Interviewer: The target is a HicA family toxin from a type II toxin-antitoxin system of Methanosarcinales: MRRKRTSFRSYKTREIESALVKKGFVEDRKRGHKHYIYYYNGKKMEISTIVSHGVKEYGRDLIMEMKRQLFLTRPQFDNLVQCPLTKEELREIYKKKGRLPTT

The starting design is an antibody Fv: VH: QVQLQQSGPRLVRPSQTLSLTCAISGDSISSGFPFHSWIRQSPSRGLEWLGRTSLFYGGLNDYAVSVKSRITVNPDTSRNQFTLQLNSVTPEDTALYYCARRRLGIGNDDEPRHYWGQGTLVTVSS VL: QSALTQPASVSGSPGQSITISCTGTSSEVEDFEDVSWYQQHPDKAPKVLLYEVDERSSGVSSRFSGSKSGNTASLTISGLQAEDQADYHCSSYDINRSLVFGGGTKLTVL

Predicted complex (target, then binder):
């Protein structure tokens, strides 16, 4: 017997990709995979996610995995994609998490 | 019916490498958005996640900090299986080892699927 | 010490409801949005009962339910039955994407 899951917010893949680029990620395409890598002061950080080829919409499980790859809470991820989380606010989140160099 | 069948040695000497294999039947290792993990269990530590690998994230692996320097988890798509290698074992690595597969839900109403192997008790002793 | 704290044991009589808690610290555990609960009978692998706090896995009785408040997640078993006697574990993700487990709770049905 199939059990119904609670409702959740989903996103089109291109919404996510657009938001990542606006918030400081750079696309690095290798061998058919789209990598989005966070840059800080011109340097690559160890903060990245991969957007799977052929997936047009990200649902609950894929979002939960991507937000973990990005070191974000679900509300922070939702605010990244939907706004109002700004590029500057994301930078401060990553600084507080110790994911960026101090100088 | 998806099943995970474990194999490997029951006794390993200190300083050697512990190697375990998890074979998947009833589904392809590469189907969906799968993650393949190893978890161990001991009376003193309870359940302890060791790490995982994913085929669809370019072979991205995540390992527990406690074992990160000694562990490798590898898929073998041609044999529909994945392996654990844990180097330089000590008696503190004695535990019941489980393999696990998590297949992500796709779409609004699909749920993730979870599968566990039967467990392999490994003793590390001289 | 585990980042997730569970009581070592709980007990109840058939037909009663019981609750098992799982408490984490905000400095070591993410926002409890992906808490899972596992049932483990002797000599068996753990079985996922709930994931994402309150989502039941397929085939799991509606007698099992989950909730959270702050840094504490709870598993509630209503209409307790003899076969519910088992070990129960919780899990969540820590700040480094590692899965962490609680110490486990032994449920005895009297």
């Amino acid at each position: 017997m199939r059990r119904k899951r609670t409702s959740f917010r989903s996103y089109k893949t291109r919404e996510i990709e657009s938001a990542l680029v606006k918030k400081g990620f750079v696309e690095d395409r290798k061998r058919g995979h789209k990598h989005y890598i966070y840059y800080y002061n011109g340097k690559k950080m160890e903060i990245s996610t991969i957007v799977s080829h052929g997936v047009k919409e990200y649902g609950r499980d894929l979002i939960m995995e991507m937000k973990r790859q990005l070191f974000l809470t679900r509300p922070q991820f939702d605010n990244l994609v939907q706004c109002p989380l700004t590029k500057e606010e994301l930078r401060e989140i990553y600084k507080k998490k110790g994911r960026l160099p101090t100088t | 019916q998806v099943q995970l069948q474990q194999s490997g040695p029951r006794l390993v000497r200190p300083s050697q490498t512990l190697s375990l294999t998890c074979a998947i039947s009833g589904d392809s290792i590469s189907s969906g958005f799968p993650f393949h993990s190893w978890i161990r269990q001991s009376p003193s530590r309870g359940l302890e996640w060791l790490g995982r690998t994913s085929l669809f994230y370019g072979g991205l692996n995540d390992y527990a900090v406690s074992v990160k320097s000694r562990i490798t988890v590898n898929p073998d798509t041609s044999r529909n299986q994945f392996t654990l290698q844990l180097n330089s074992v000590t008696p503190e690595d004695t535990a019941l080892y489980y393999c696990a597969r998590r297949r992500l839900g796709i779409g609004n109403d699909d749920e993730p699927r979870h599968y566990w192997g039967q467990g392999t008790l490994v003793t590390v002793s001289s | 010490q585990s980042a997730l704290t569970q009581p070592a044991s709980v007990s109840g009589s058939p037909g009663q409801s019981i609750t098992i808690s799982c408490t984490g610290t905000s400095s070591e555990v993410e926002d409890f949005e992906d808490v899972s609960w596992y049932q483990q009978h002797p000599d068996k692998a753990p079985k996922v009962l709930l994931y994402e706090v309150d989502e039941r896995s397929s085939g799991v009785s509606s007698r099992f339910s989950g909730s959270k408040s702050g840094n504490t997640a709870s598993l509630t078993i209503s209409g307790l039955q003899a076969e519910d006697q088992a070990d129960y574990h919780c899990s969540s993700y820590d700040i480094n994407r590692s899965l962490v487990f609680g110490g486990g709770t032994k449920l005895t049905v009297l």

How does it sit?

Designer: All structures and binding changes here are computed predictions, not laboratory measurements. Numbering runs sequentially along each chain. The heavy-chain loops cover target I50, V55 and the helical stretch from D61 to Q69. Acidic light-chain residues pair with target arginines, including R60 and R68.

Interviewer: Take heavy-chain L to K at position 104 with D to M at position 110. The leucine rests on target D61, and the aspartate's backbone hydrogen-bonds to target R5. Is this a predicted improvement?

Designer: No, a step backward. The lysine only grazes target D61 and L62, the methionine finds no stable partner, and heavy-chain G105 and P112 lose target D61. The loop probably sits less well, though either substitution could be responsible.

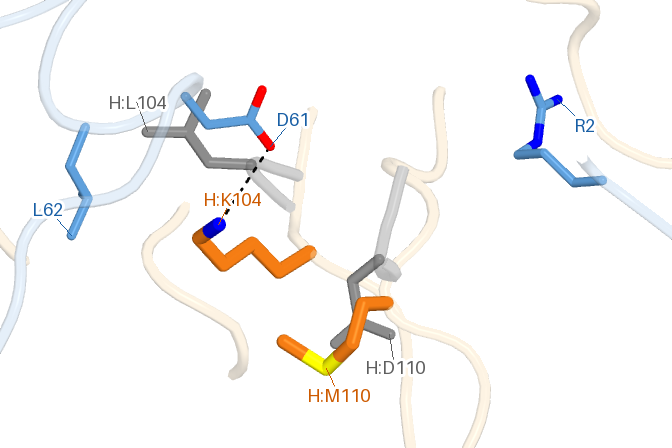
Heavy-chain L to K at position 104 and D to M at position 110, with old side chains gray, new ones orange, and target R2, D61 and L62 blue. In every panel, a dashed line is a polar contact in that particular model; the text goes by what most predictions agree on, which may be fewer bonds.

Interviewer: Light-chain R97 lies against target R68, Q69 and F71. Can I order R to Y at position 97 without losing binding?

Designer: No, predicted binding drops sharply. Tyrosine keeps target R68 and F71 but loses Q69, and heavy-chain contacts with target I50, D61 and R5 disappear. A rigid ring may fit poorly where a flexible arginine lay, shifting the whole antibody.

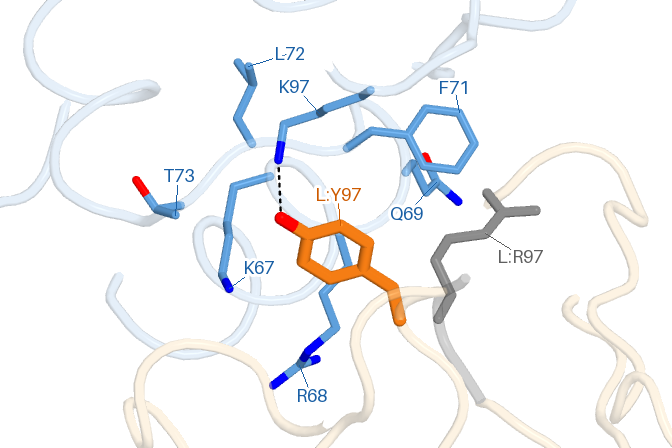
Light-chain R to Y at position 97, with target residues including R68, Q69 and F71.

Interviewer: Would heavy-chain D to E at position 110, where the backbone bonds to target R5, give me a better binder?

Designer: Yes, a better one is predicted, and it becomes the best design so far. That bond stays, and heavy-chain N108 gains hydrogen bonds to the backbone of target F8 and R60, although light-chain Y51 loses its hold on target R5. The longer acid may let the loop settle differently while keeping its charge.

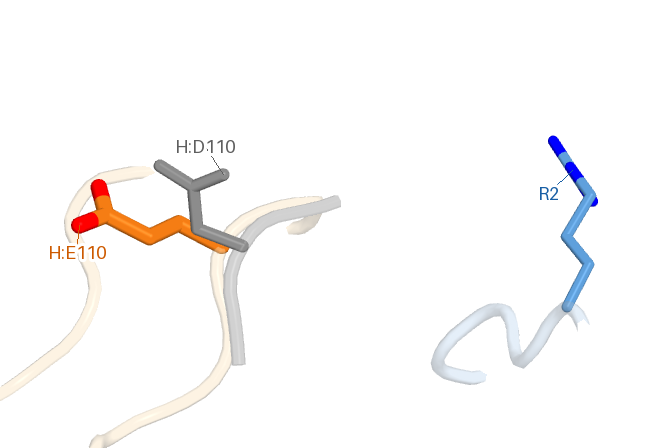
Heavy-chain D to E at position 110, with target R2.

Interviewer: Heavy-chain F33 now touches target S52, V55 and L62. How do you rate F to H at position 33 for affinity?

Designer: Null, by prediction, so phenylalanine stays. Histidine keeps only target L62, which suggests a smaller ring suffices.

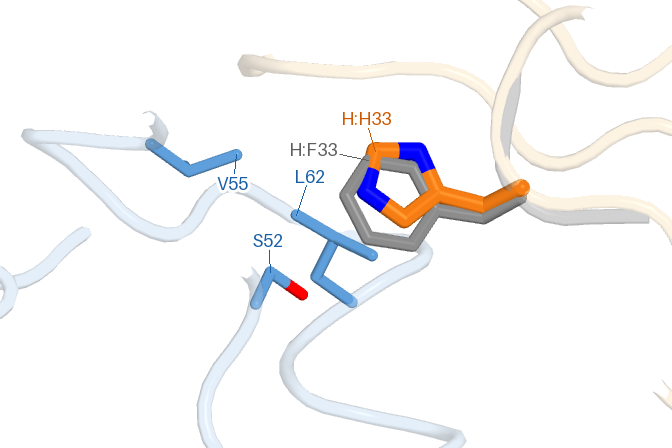
Heavy-chain F to H at position 33, with target S52, V55 and L62.

Interviewer: Light-chain D54 has no lasting target contact. Is D to K at position 54 a predicted improvement?

Designer: No, roughly equal. Lysine brushes target T6, and light-chain E52 loses its salt bridge to target R5. The position seems peripheral.

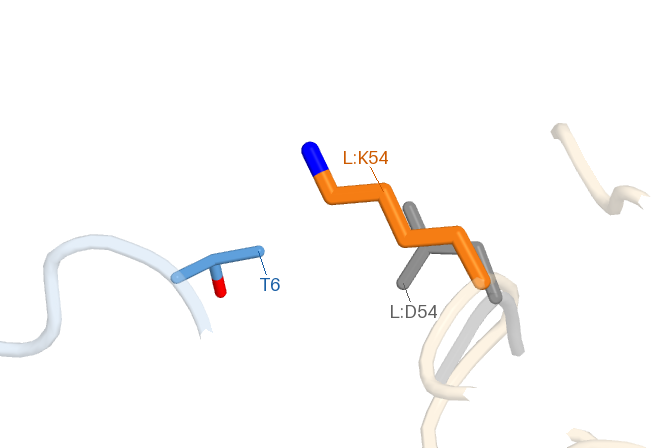
Light-chain D to K at position 54, with target T6.

Interviewer: Can I safely order heavy-chain Y to L at position 57 with I to V at position 106? The tyrosine meets target I50, E65 and Q69, while the isoleucine has no regular partner.

Designer: Yes, binding is expected to improve, and both substitutions carry forward. Leucine touches only target I50, and valine stays unengaged. A compact hydrophobic side chain may suit that isoleucine, but neither substitution can take the credit alone.

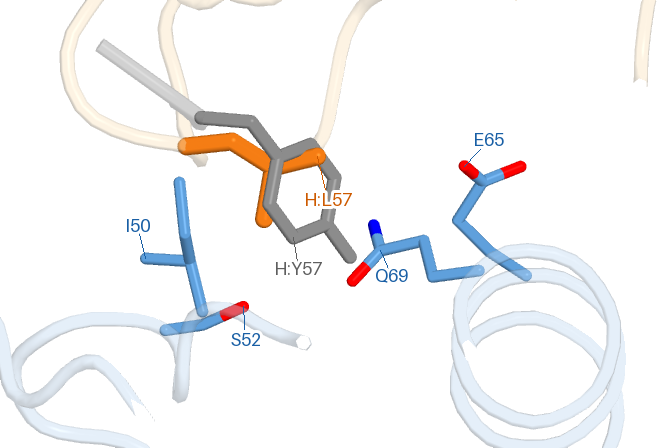
Heavy-chain Y to L at position 57, with target I50, S52, E65 and Q69.

Interviewer: Heavy-chain F33 rests on target V55 and L62, and heavy-chain P112 on target D61. Would F to H at position 33 with P to S at position 112 bind better?

Designer: No, the prediction is an equivalent binder, so neither is kept. Histidine holds the same partners, and serine hydrogen-bonds to target D61. Those bonds may merely repay the cost of displacing water and losing proline's rigidity.

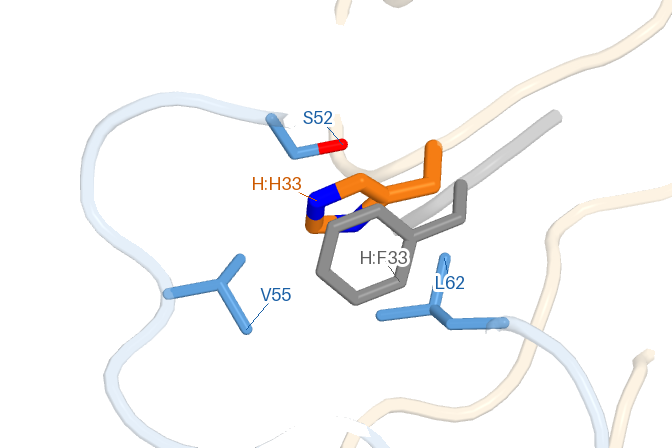
Heavy-chain F to H at position 33, beside target S52, V55 and L62.

Interviewer: Heavy-chain G107 skims target G59 and R60. Rate G to T at position 107.

Designer: Most likely null for predicted affinity. Threonine skims target G59, and heavy-chain V106 gains a backbone hydrogen bond to it. The added contacts bring no evident benefit, and glycine stays.

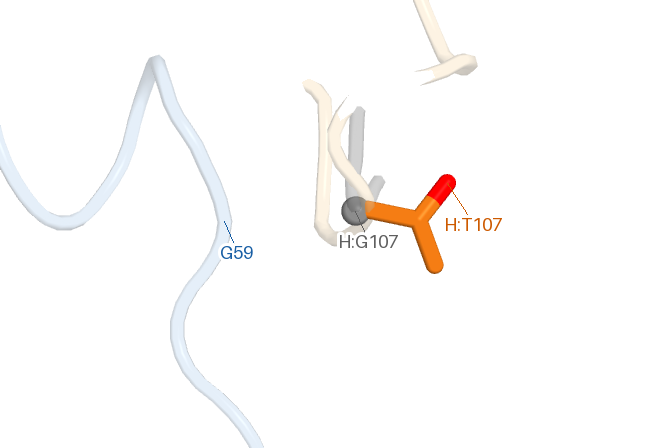
Heavy-chain G to T at position 107, with target G59.

Interviewer: Consider heavy-chain F to K at position 35 with light-chain Y to W at position 51. The phenylalanine lies against target E65, and the tyrosine grazes target R5. Is that a predicted improvement?

Designer: No, a step backward. Lysine forms a salt bridge with target E65 but sits near target R68, and tryptophan brushes target R60. Heavy-chain R52 loses its own bridge to target E65, while heavy-chain G105 and N108 lose hydrogen bonds. Crowded positive charge is a plausible cause, though tryptophan may contribute.

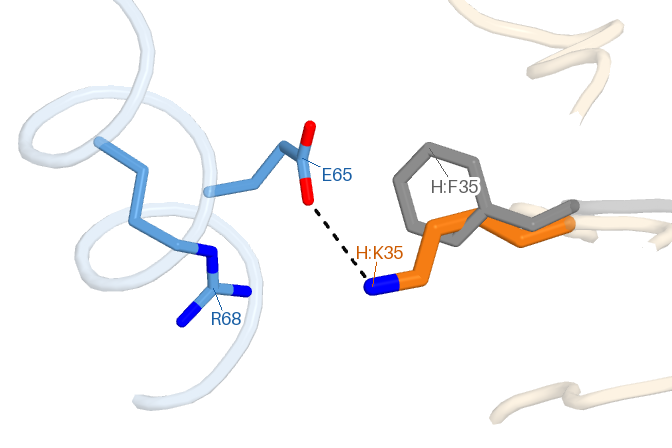
Heavy-chain F to K at position 35, with target E65 and R68.

Interviewer: On the best design so far, can I order heavy-chain F to H at position 33 alone, given the ring's contacts with target V55 and L62?

Designer: Yes, predicted binding holds steady. Histidine keeps target L62 and loses V55, so the latter contact seems dispensable. Without a gain, phenylalanine remains.

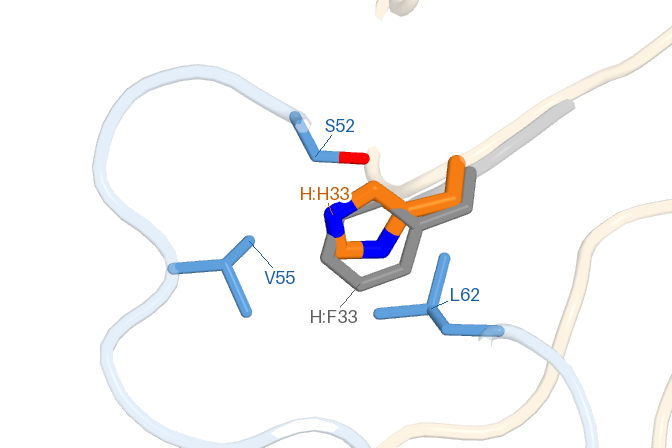
Heavy-chain F to H at position 33, near target S52, V55 and L62.

Interviewer: Would light-chain D to N at position 31 with D to S at position 54 give a better binder? The former aspartate touches target T73, and the latter has no consistent contact.

Designer: No, an equivalent one is expected. Asparagine keeps target T73, and serine stays free. Neither negative charge appears essential.

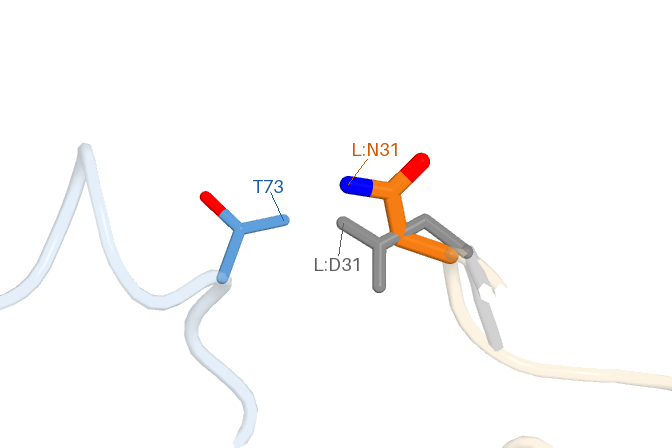
Light-chain D to N at position 31, with target T73.

Interviewer: Rate heavy-chain F to H at position 33 with S to A at position 54. The phenylalanine meets target V55 and L62, while the serine holds nothing on the target.

Designer: Null, as modelled. Histidine retains target L62, alanine makes no stable contact, and heavy-chain G107 gains a backbone bond to target R60. The serine hydroxyl seems unnecessary.

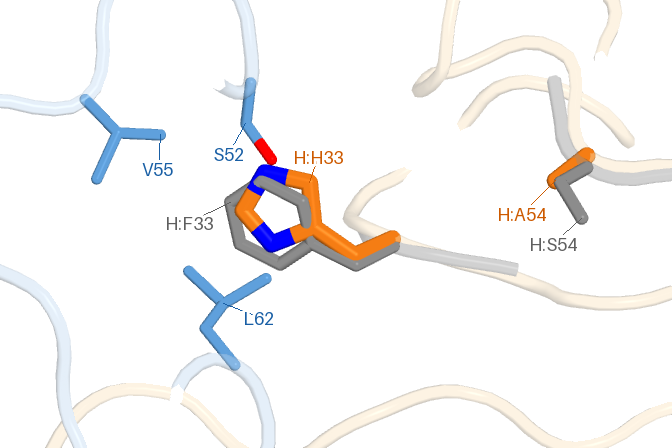
Heavy-chain F to H at position 33 and S to A at position 54, with target S52, V55 and L62.

Interviewer: Light-chain L99 has no settled target contact. Is L to F at position 99 a predicted improvement?

Designer: No, about level. Light-chain N96 gains a hydrogen bond to target R99, but phenylalanine stays unengaged, so its bulk probably adds little.

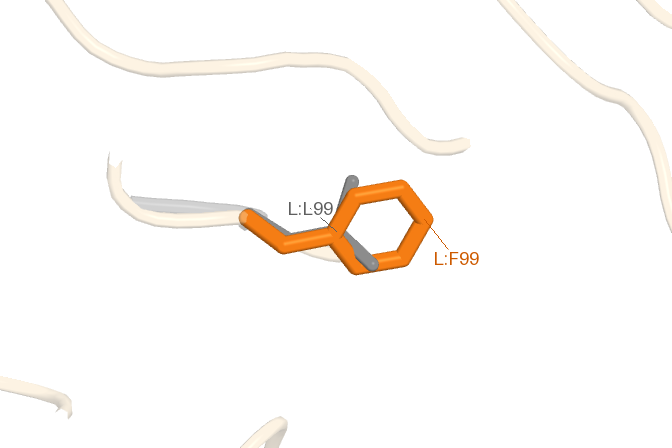
Light-chain L to F at position 99, with no target residue close enough to draw.

Interviewer: Heavy-chain F35 touches target E65, and heavy-chain L57 touches target I50. Can I order F to R at position 35 with L to W at position 57 without worry?

Designer: No, computed binding drops. Arginine pairs with target E65 and tryptophan covers target I50, E65 and Q69, but heavy-chain R52 again loses its salt bridge. A positive neighbour may compete with it, and the bulky ring may also fit less well.

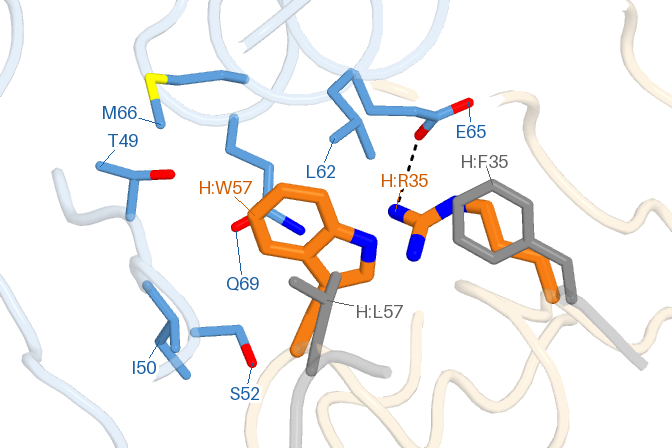
Heavy-chain F to R at position 35 and L to W at position 57, with target residues including I50, E65 and Q69.

Interviewer: Would light-chain D to N at position 31 alone, where aspartate rests on target T73, bind better?

Designer: No, it is predicted to be equivalent. Asparagine only grazes target T73. Light-chain N96 gains a hydrogen bond to target R99 while light-chain R97 loses one to target Q69, perhaps an even trade.

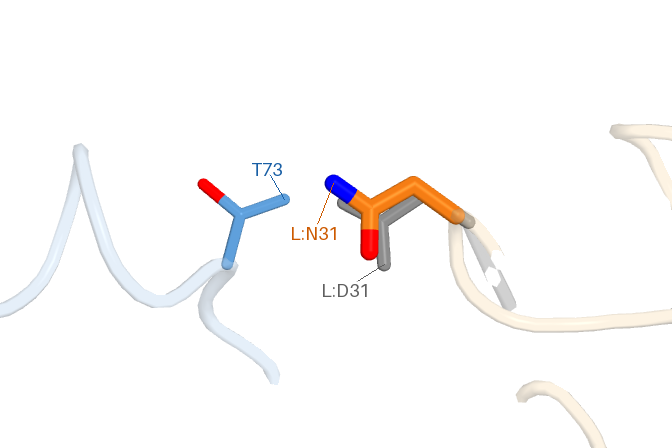
Light-chain D to N at position 31, beside target T73.

Interviewer: Light-chain Y51, in the framework, just reaches target R5. Rate Y to D at position 51.

Designer: Null is the prediction. Aspartate makes no lasting contact despite the nearby target arginines, and the ring was probably contributing little.

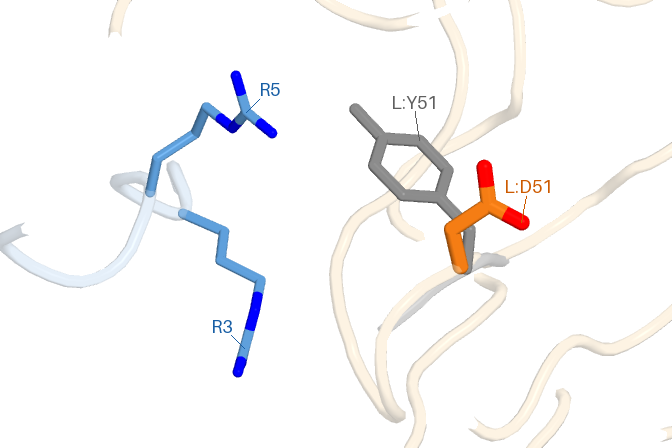
Light-chain Y to D at position 51, with target R3 and R5.

Interviewer: Which design comes out best overall?

Designer: The one with heavy-chain D to E at position 110, Y to L at position 57 and I to V at position 106. It is predicted to bind far better than the start, with a confidently modelled interface: VH: QVQLQQSGPRLVRPSQTLSLTCAISGDSISSGFPFHSWIRQSPSRGLEWLGRTSLFLGGLNDYAVSVKSRITVNPDTSRNQFTLQLNSVTPEDTALYYCARRRLGVGNDEEPRHYWGQGTLVTVSS VL: QSALTQPASVSGSPGQSITISCTGTSSEVEDFEDVSWYQQHPDKAPKVLLYEVDERSSGVSSRFSGSKSGNTASLTISGLQAEDQADYHCSSYDINRSLVFGGGTKLTVL

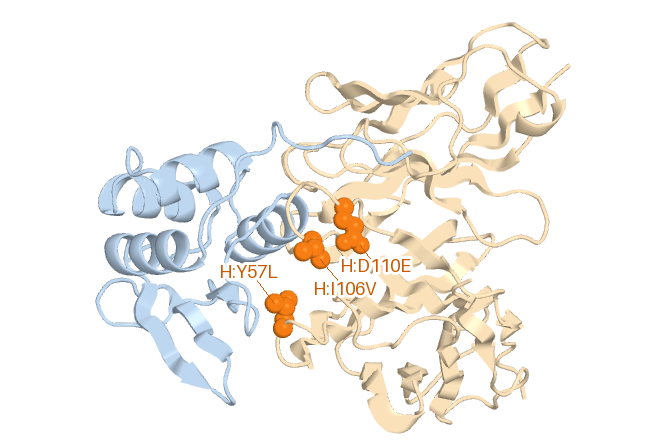
The final complex, with the target pale blue, the binder pale orange and side chains that differ from the start as orange spheres.

Interviewer: What does this target want from a binder?

Designer: The predictions favor hydrophobic heavy-chain residues over its nonpolar patch: L57 and L60 on target I50, and F33 and F56 on target L62, with histidine tolerated at 33. They favor heavy-chain R52 pairing with target E65 beside an uncharged heavy-chain F35. The third heavy-chain loop does best with L104 and G105 against target D61, N108 bonding to the target backbone, and glutamate at 110.

On the light-chain side, they favor the acids E30, E33, D34, E52 and E55 facing target R60, K67 and R68, and arginine at 97 along target R68, Q69 and F71. They argue most clearly against tyrosine at light-chain 97. From paired substitutions only, they also discourage positive charge at heavy-chain 35 or 104, tryptophan at heavy-chain 57 and methionine at heavy-chain 110. Extra contacts alone do not promise better predicted binding, especially when they displace an existing salt bridge.